The target is a chitin-binding type-4 domain-containing protein from Enterobacterales.

Target sequence: MKNLLLLSLLFCFSNTIWAHGYVEVPNSRAYLCKLTANIDCGDIQYEPQSIEGAKGFPALGPEDGEIASAGISSFANLDVQNEKRWIKNIITNSQIMFNWRITARHKTTKWEYFITKSNWNPNQPLTRSQLVLEPFCQFHKVEFPNPVVEQHCKLPSENKGYHIVLAVWTIEDTPNAFYQVVDLDIK

Starting antibody Fv, with heavy (HC) and light (LC) chains each numbered sequentially: VH: QLQLQESGPGLVKPSETLTLTCTVSGGSVGDIGASWVWIRQPPGKGLEWIGHINSDGIANYNPSLKSRVTVSVDTSKNQFSLKLNSVAATDTALYYCARAGYINGAFVVNIWGQGTLVTVSS VL: QSALTQPASVSGSPGQSITISCTGTSSLIGNGKYISWYQQHPGKAPELMIYKVSERASGVSDRFSGSKSGNTASLTISGLQAEDEADYYCSSRARDNTRVFGGGTKLTVL

This is the structural model for those sequences.
Amino acid sequence: MKNLLLLSLLFCFSNTIWAHGYVEVPNSRAYLCKLTANIDCGDIQYEPQSIEGAKGFPALGPEDGEIASAGISSFANLDVQNEKRWIKNIITNSQIMFNWRITARHKTTKWEYFITKSNWNPNQPLTRSQLVLEPFCQFHKVEFPNPVVEQHCKLPSENKGYHIVLAVWTIEDTPNAFYQVVDLDIK
Amino acid sequence: QLQLQESGPGLVKPSETLTLTCTVSGGSVGDIGASWVWIRQPPGKGLEWIGHINSDGIANYNPSLKSRVTVSVDTSKNQFSLKLNSVAATDTALYYCARAGYINGAFVVNIWGQGTLVTVSS
Amino acid sequence: QSALTQPASVSGSPGQSITISCTGTSSLIGNGKYISWYQQHPGKAPELMIYKVSERASGVSDRFSGSKSGNTASLTISGLQAEDEADYYCSSRARDNTRVFGGGTKLTVL
Repeated sequence: MKNLLLLSLLFCFSNTIWAHGYVEVPNSRAYLCKLTANIDCGDIQYEPQSIEGAKGFPALGPEDGEIASAGISSFANLDVQNEKRWIKNIITNSQIMFNWRITARHKTTKWEYFITKSNWNPNQPLTRSQLVLEPFCQFHKVEFPNPVVEQHCKLPSENKGYHIVLAVWTIEDTPNAFYQVVDLDIK
Repeated sequence: QLQLQESGPGLVKPSETLTLTCTVSGGSVGDIGASWVWIRQPPGKGLEWIGHINSDGIANYNPSLKSRVTVSVDTSKNQFSLKLNSVAATDTALYYCARAGYINGAFVVNIWGQGTLVTVSS
Repeated sequence: QSALTQPASVSGSPGQSITISCTGTSSLIGNGKYISWYQQHPGKAPELMIYKVSERASGVSDRFSGSKSGNTASLTISGLQAEDEADYYCSSRARDNTRVFGGGTKLTVL
């Protein structure tokens, strides 16, 4: 009887669902690695959904210069930053849609979208000082997300040319959030 | 200039709840770039991180204290608070409130309160 | 026991140079990780001295310098003065967003 109960408890623990997801539209930096459009990406090309870091950005969260990798050393190639390194999504409309692919669902607190300052230096590491720390778009919803999450935002009018959007998916019942950088060329 | 001042009881009985408040002046507890922190120091010992909270109420705690600790923010009073349940003699310490944030790309504790001594004794 | 290891004490004479070490795992001190150093005089709150491994906080003397090699960070104080007698703590951020402090080093100026 005890052995059967112990086996039952072990099976329950082994069925814990991990949260995972990535921004599919516009194509995130990590997703372009999976598609082999971005090259020399390292391990992230196999798991663009796994960029999990501490939550509470910008006051907390990944260190400056490690934001794109969420501080995960095996994903550190994502942190390389200059104006030519990454393929950019061409954006011609300030109305933009963000589409998340949720590969493992989890109870969610919010999604937030941050954009680089209009005068940022794209040839320096991505840091909090390079970002507008007030999100330009956010959604507060305590629920389990659908496998595809679609969110409509408006880009600030002052952002033209190469910019990074940092998309943050914050999980309610863990200490973690998912971080996705999206490289844009805003026309 | 931003200043932090701890307030609360200096003496708490074992098994009771310790509540401390930090009043922020010369700045806002609502600063989106700031983390509001509690750190303690037992007499003659080193610094121990208790926990922190941002202006949105997102908190994280030292795992050894997590089951007993709560940190909260009150933007209307420009304060943040520490609640530590079921205190014991080992919770006797100097308690600091502090501000942490990014300074030139590094996360640091850059503003400290003066500290308030809390003694747990029957 | 702290995950960042410091010597319990270090001593030196006025005018000498001394170094305080801080050793931890690669996840705390390794490549790309930032270390900060705090000074605490008796009866006072800690004060930030060094951040980003080697950057001085505003108002800190250039006698204070920081460095890192492998999984060991170092605080060096040159031209030791009596007022440098204090406790010194290194600090790093853990992956769960908490800060880790070293156990502290008492510097005595003889």

All structures and binding effects here are computed rather than measured, so they may be mistaken.

The first mutant combines HC I32Q+G105S with LC R93D+N97Y. In the starting template, HC I32 rests against target P58, L133 and E134, while LC R93 hydrogen-bonds to the target G61 backbone and forms a salt bridge with target E63. HC G105 and LC N97 make only glancing contact. The mutant ranks far worse and is dropped. Its pose is too uncertain to read, but placing an acid near target E63 and making a hydrophobic contact polar are both plausible costs.

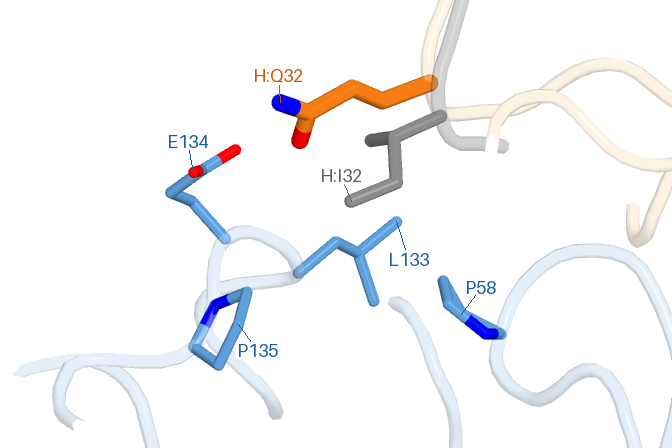
HC I32Q is overlaid on the template's pose near target P58, L133, E134 and P135, with the old side chain gray, the new one orange and target residues blue. Throughout, dashed lines are the polar contacts of just the one model drawn; a bond that most other predictions lack is treated as absent in the text.

LC G32K puts a lysine where glycine only grazes target E66. The change is predicted to boost binding, and this mutant becomes the template. The lysine brushes target E63, and LC Y34 takes over packing against that residue from HC Y102. A positive charge probably suits the acidic target stretch of E63, D64 and E66, although the lysine forms no salt bridge in this model.

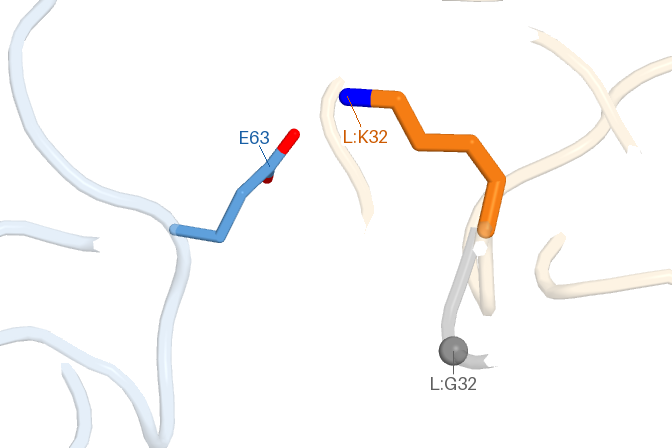
LC G32K is shown beside target E63, with the old binder overlaid on the new pose.

LC N97G removes a side chain that lightly touches target A54, K55, L60 and G61. It underperforms badly in silico and is discarded. With no reliable pose, the contacts cannot explain so large a loss. The asparagine may fit this spot better than its light contacts suggest, or glycine may leave the loop too flexible.

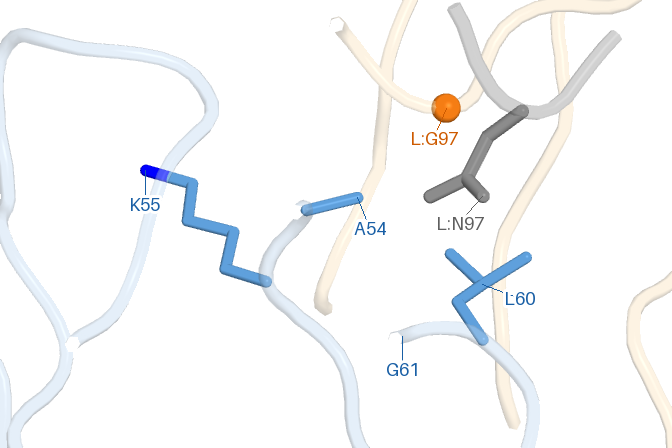
LC N97G is shown with target A54, K55, L60 and G61.

HC S35T adds a methyl group to a CDR-H1 serine that only just reaches target A59 and L60. This is computed to be highly favorable, and the change joins the template. Threonine hydrogen-bonds to the target A59 backbone and packs against target L60. On the other chain, LC R95 gains hydrogen bonds to the backbone of target E52 and A70 and settles against target G71. The branched side chain may help seat the whole Fv more snugly.

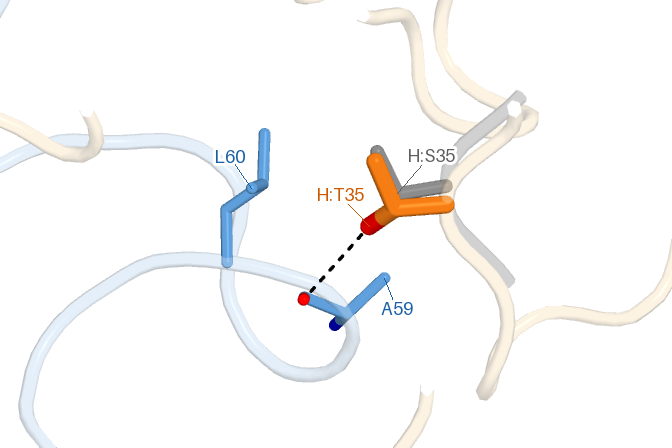
HC S35T is shown next to target A59 and L60.

The next mutant carries HC N54V+G105K+F107W and LC N97L. In the template, HC N54 hydrogen-bonds to the target G56 backbone, HC G105 skims target D64, and HC F107 skims target A59 and L60. LC N97 now packs against target A54 and L60 and bonds to the backbone of target K55 and G61. The combination is predicted to destabilize the complex greatly, so the template stays. Valine and leucine still touch target L60 but lose the asparagines' hydrogen bonds. That loss may outweigh HC K105 reaching target T127 and HC W107 bonding to the target A59 backbone, though no single change can be blamed.

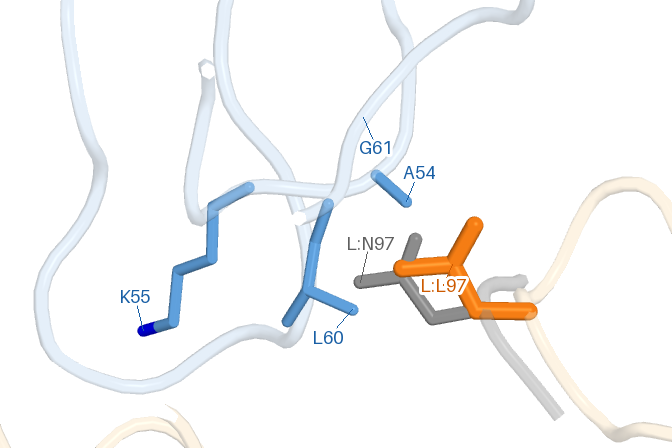
LC N97L is shown among target A54, K55, L60 and G61.

HC G33E+D56E+I58V+Y102F alters all three heavy-chain loops. Beforehand, HC G33 grazes target A59, HC D56 pairs with target K110 while lying near the like-charged target E112, and HC I58 covers target K55, G56 and L60. HC Y102 leans on target D64 and R128, hydrogen-bonding to the latter. This mutant outperforms the template in silico, and all four changes carry forward. HC E33 packs against target L133, and HC I32 gains a backbone-to-backbone hydrogen bond with target A59. HC E56 keeps the same charged neighbors, HC V58 retains target K55 and G56, and HC F102 retains packing with target R128. A closer fit of CDR-H1 could explain the gain, but the credit belongs to the set.

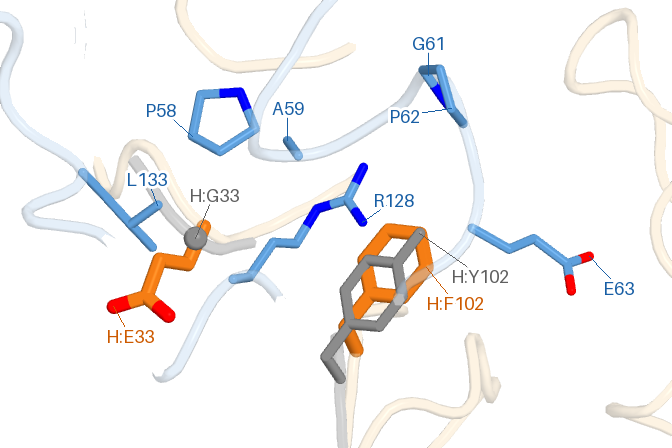
HC Y102F and HC G33E are shown with target residues including A59, R128 and L133.

LC R93I replaces an arginine whose contact in this template is a hydrogen bond to the target G61 backbone. The change is predicted to diminish binding and is not kept. Isoleucine makes only faint contact with target E63. Its side chain cannot donate a hydrogen bond or complement the nearby acids, which likely accounts for the loss.

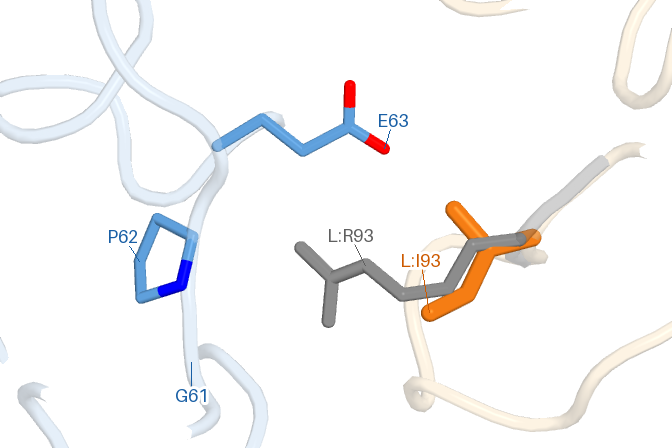
LC R93I is shown near target G61, P62 and E63.

LC R93L exchanges the same arginine, bonded to target G61, for leucine. It ranks worse, and arginine stays. Leucine does pack against target E63, and HC I32 picks up target P58, but nonpolar contact seems a poor substitute for a charged hydrogen-bond donor here.

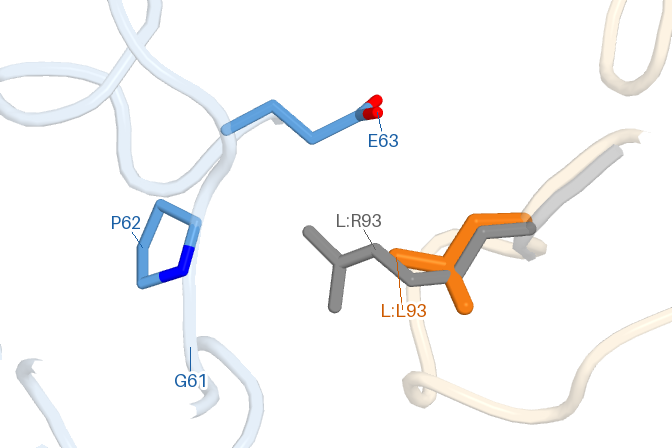
LC R93L is shown near target G61, P62 and E63.

Another mutant joins HC E33T+F102M to LC Y34W+R93Q. In the template, HC E33 touches target L133, HC F102 touches target R128, and LC R93 bonds to target G61. LC Y34 lies against target E63 and hydrogen-bonds to the target D64 backbone. The set is computed to be unfavorable and is left behind. Methionine keeps the contact with target R128 and tryptophan packs against target E63 and D64, but threonine and glutamine hardly engage. The bonds to the target G61 and D64 backbones disappear, as does that between HC I32 and target A59. These losses probably outweigh gains such as a salt bridge from LC K33 to target E66.

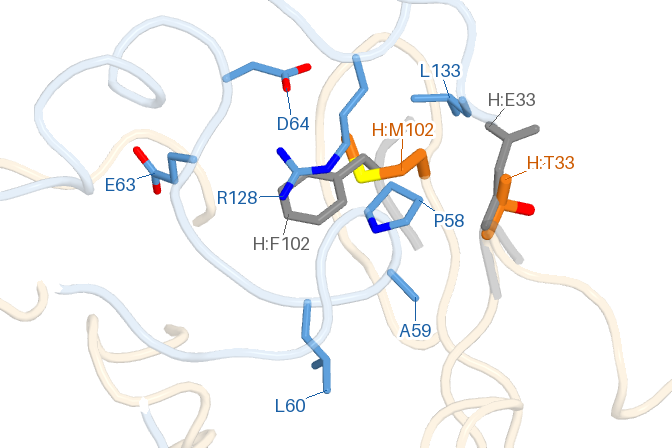
HC F102M and HC E33T are shown with target residues including A59, R128 and L133.

HC F102G strips away the CDR-H3 ring that rests on target R128. The mutant ranks about level with the template, which is retained. Glycine makes no lasting contact, but HC F107 now packs against target E63 and R128. This nearby ring may compensate, showing how a visible contact can be dispensable.

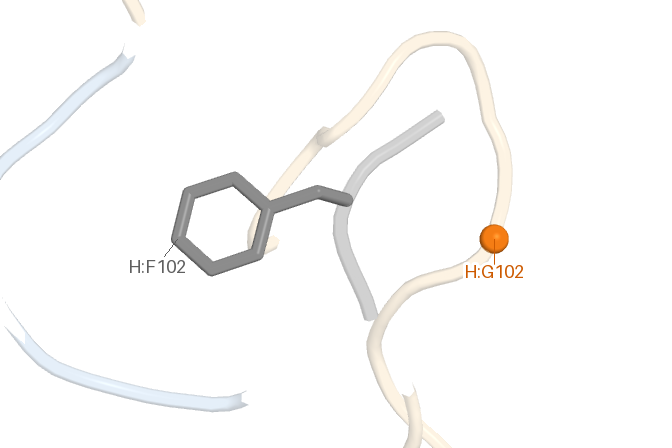
HC F102G is shown with the old binder overlaid on the new pose and no target residue close enough to draw.

HC F107I swaps the ring lying against target L60 for a smaller, branched side chain. Predicted binding is essentially unchanged, and the template keeps phenylalanine. Isoleucine merely brushes target A59 and R128. Since several other binder residues surround target L60, the ring's contribution may be largely redundant.

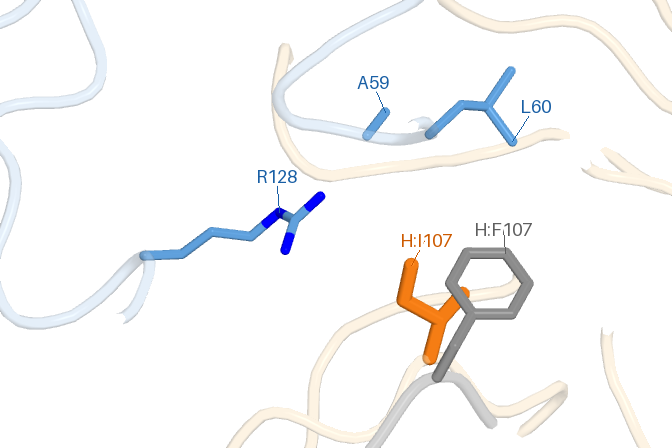
HC F107I is shown with target A59, L60 and R128.

LC N97Y places a large aromatic residue where asparagine touches target A54 and L60 and bonds to the backbone of target K55 and G61. The mutant underperforms in silico and is set aside. Tyrosine keeps target A54 and reaches target N176 with a hydrogen bond, but loses both backbone bonds. Salt bridges also shift: LC K32 loses the one it has by now formed with target E63, while LC R99 pairs with target E63 and LC K33 with target E66. The compact amide apparently fits this target loop better than a ring does.

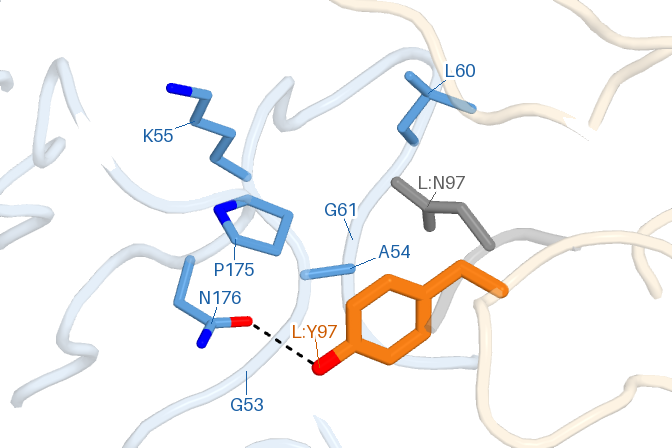
LC N97Y is shown with target residues including A54, K55, G61 and N176.

HC T35E+E56D comes together with LC Y34F+N97G. The old residues hydrogen-bond to the target backbone at A59 (HC T35), D64 (LC Y34), and K55 and G61 (LC N97), while HC E56 pairs with target K110. This mutant is predicted to diminish binding sharply and is rejected. The salt bridge survives, but all those backbone bonds vanish, even though HC E35 and LC F34 still pack against the target. LC N97G is a likely contributor, given its effect alone on an earlier template.

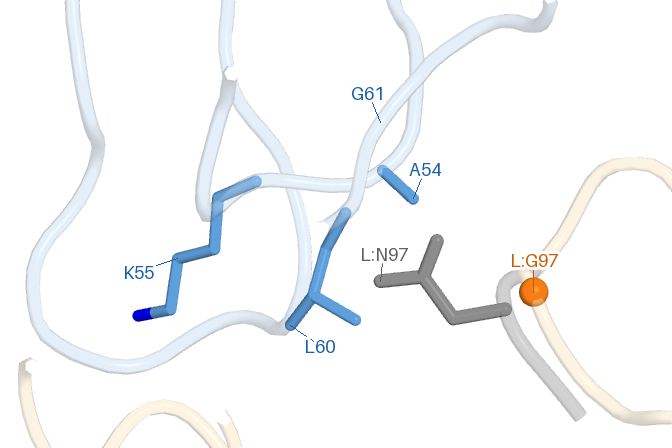
LC N97G is shown beside target A54, K55, L60 and G61.

In HC E33V+T35A+F102Y+N110D, the outgoing glutamate touches target L133, the threonine engages target A59 and L60, and the phenylalanine meets target R128. The asparagine has no stable target contact. The combination is computed to be roughly neutral, so the template stands. Valine packs against target P58, alanine loses the bond to target A59, and aspartate stays unengaged. Tyrosine hydrogen-bonds to both target R128 and the target A59 backbone, which may offset the loss of threonine.

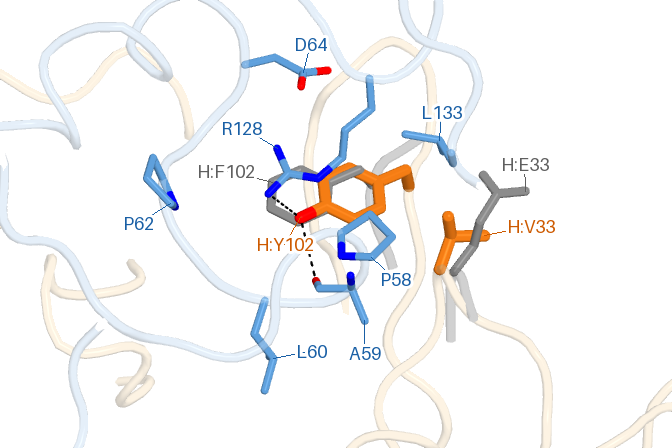
HC F102Y and HC E33V are shown with target residues including P58, A59, R128 and L133.

The best design overall carries HC G33E+S35T+D56E+I58V+Y102F and LC G32K. It ranks far better than the start, and its interface is predicted with confidence.

Its sequence: VH: QLQLQESGPGLVKPSETLTLTCTVSGGSVGDIEATWVWIRQPPGKGLEWIGHINSEGVANYNPSLKSRVTVSVDTSKNQFSLKLNSVAATDTALYYCARAGFINGAFVVNIWGQGTLVTVSS VL: QSALTQPASVSGSPGQSITISCTGTSSLIGNKKYISWYQQHPGKAPELMIYKVSERASGVSDRFSGSKSGNTASLTISGLQAEDEADYYCSSRARDNTRVFGGGTKLTVL

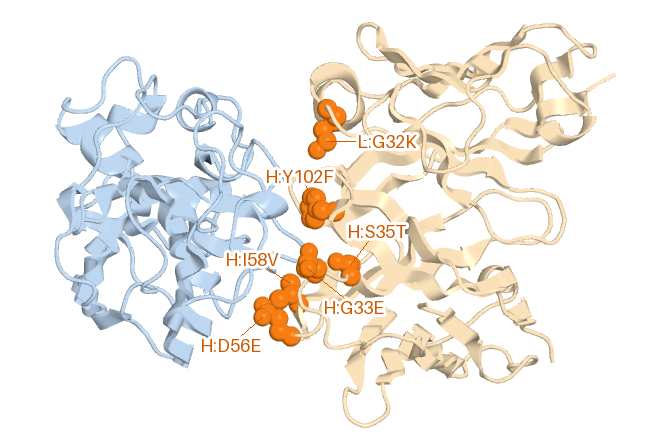
The whole complex is shown with the target pale blue, the binder pale orange and side chains that differ from the start as orange spheres.

The predictions favor a binder that hydrogen-bonds to the backbone of the target loop from K55 to G61 while packing around target L60. The best-supported choices are threonine at HC 35, asparagine at LC 97 and arginine at LC 93, along with lysine at LC 32 facing the acidic patch around target E63. The models also support keeping HC N54, LC Y34 and LC R95 for backbone bonds, hydrophobic HC I32 against target L133, and an acid at HC 56 opposite target K110, though none of these is tested alone.

HC 102 and HC 107 each tolerate losing their ring when the other remains. What the predictions disfavor is glycine or an aromatic ring at LC 97, removing the positive charge at LC 93, and, more generally, trading a hydrogen bond to the target's backbone for nonpolar contact alone.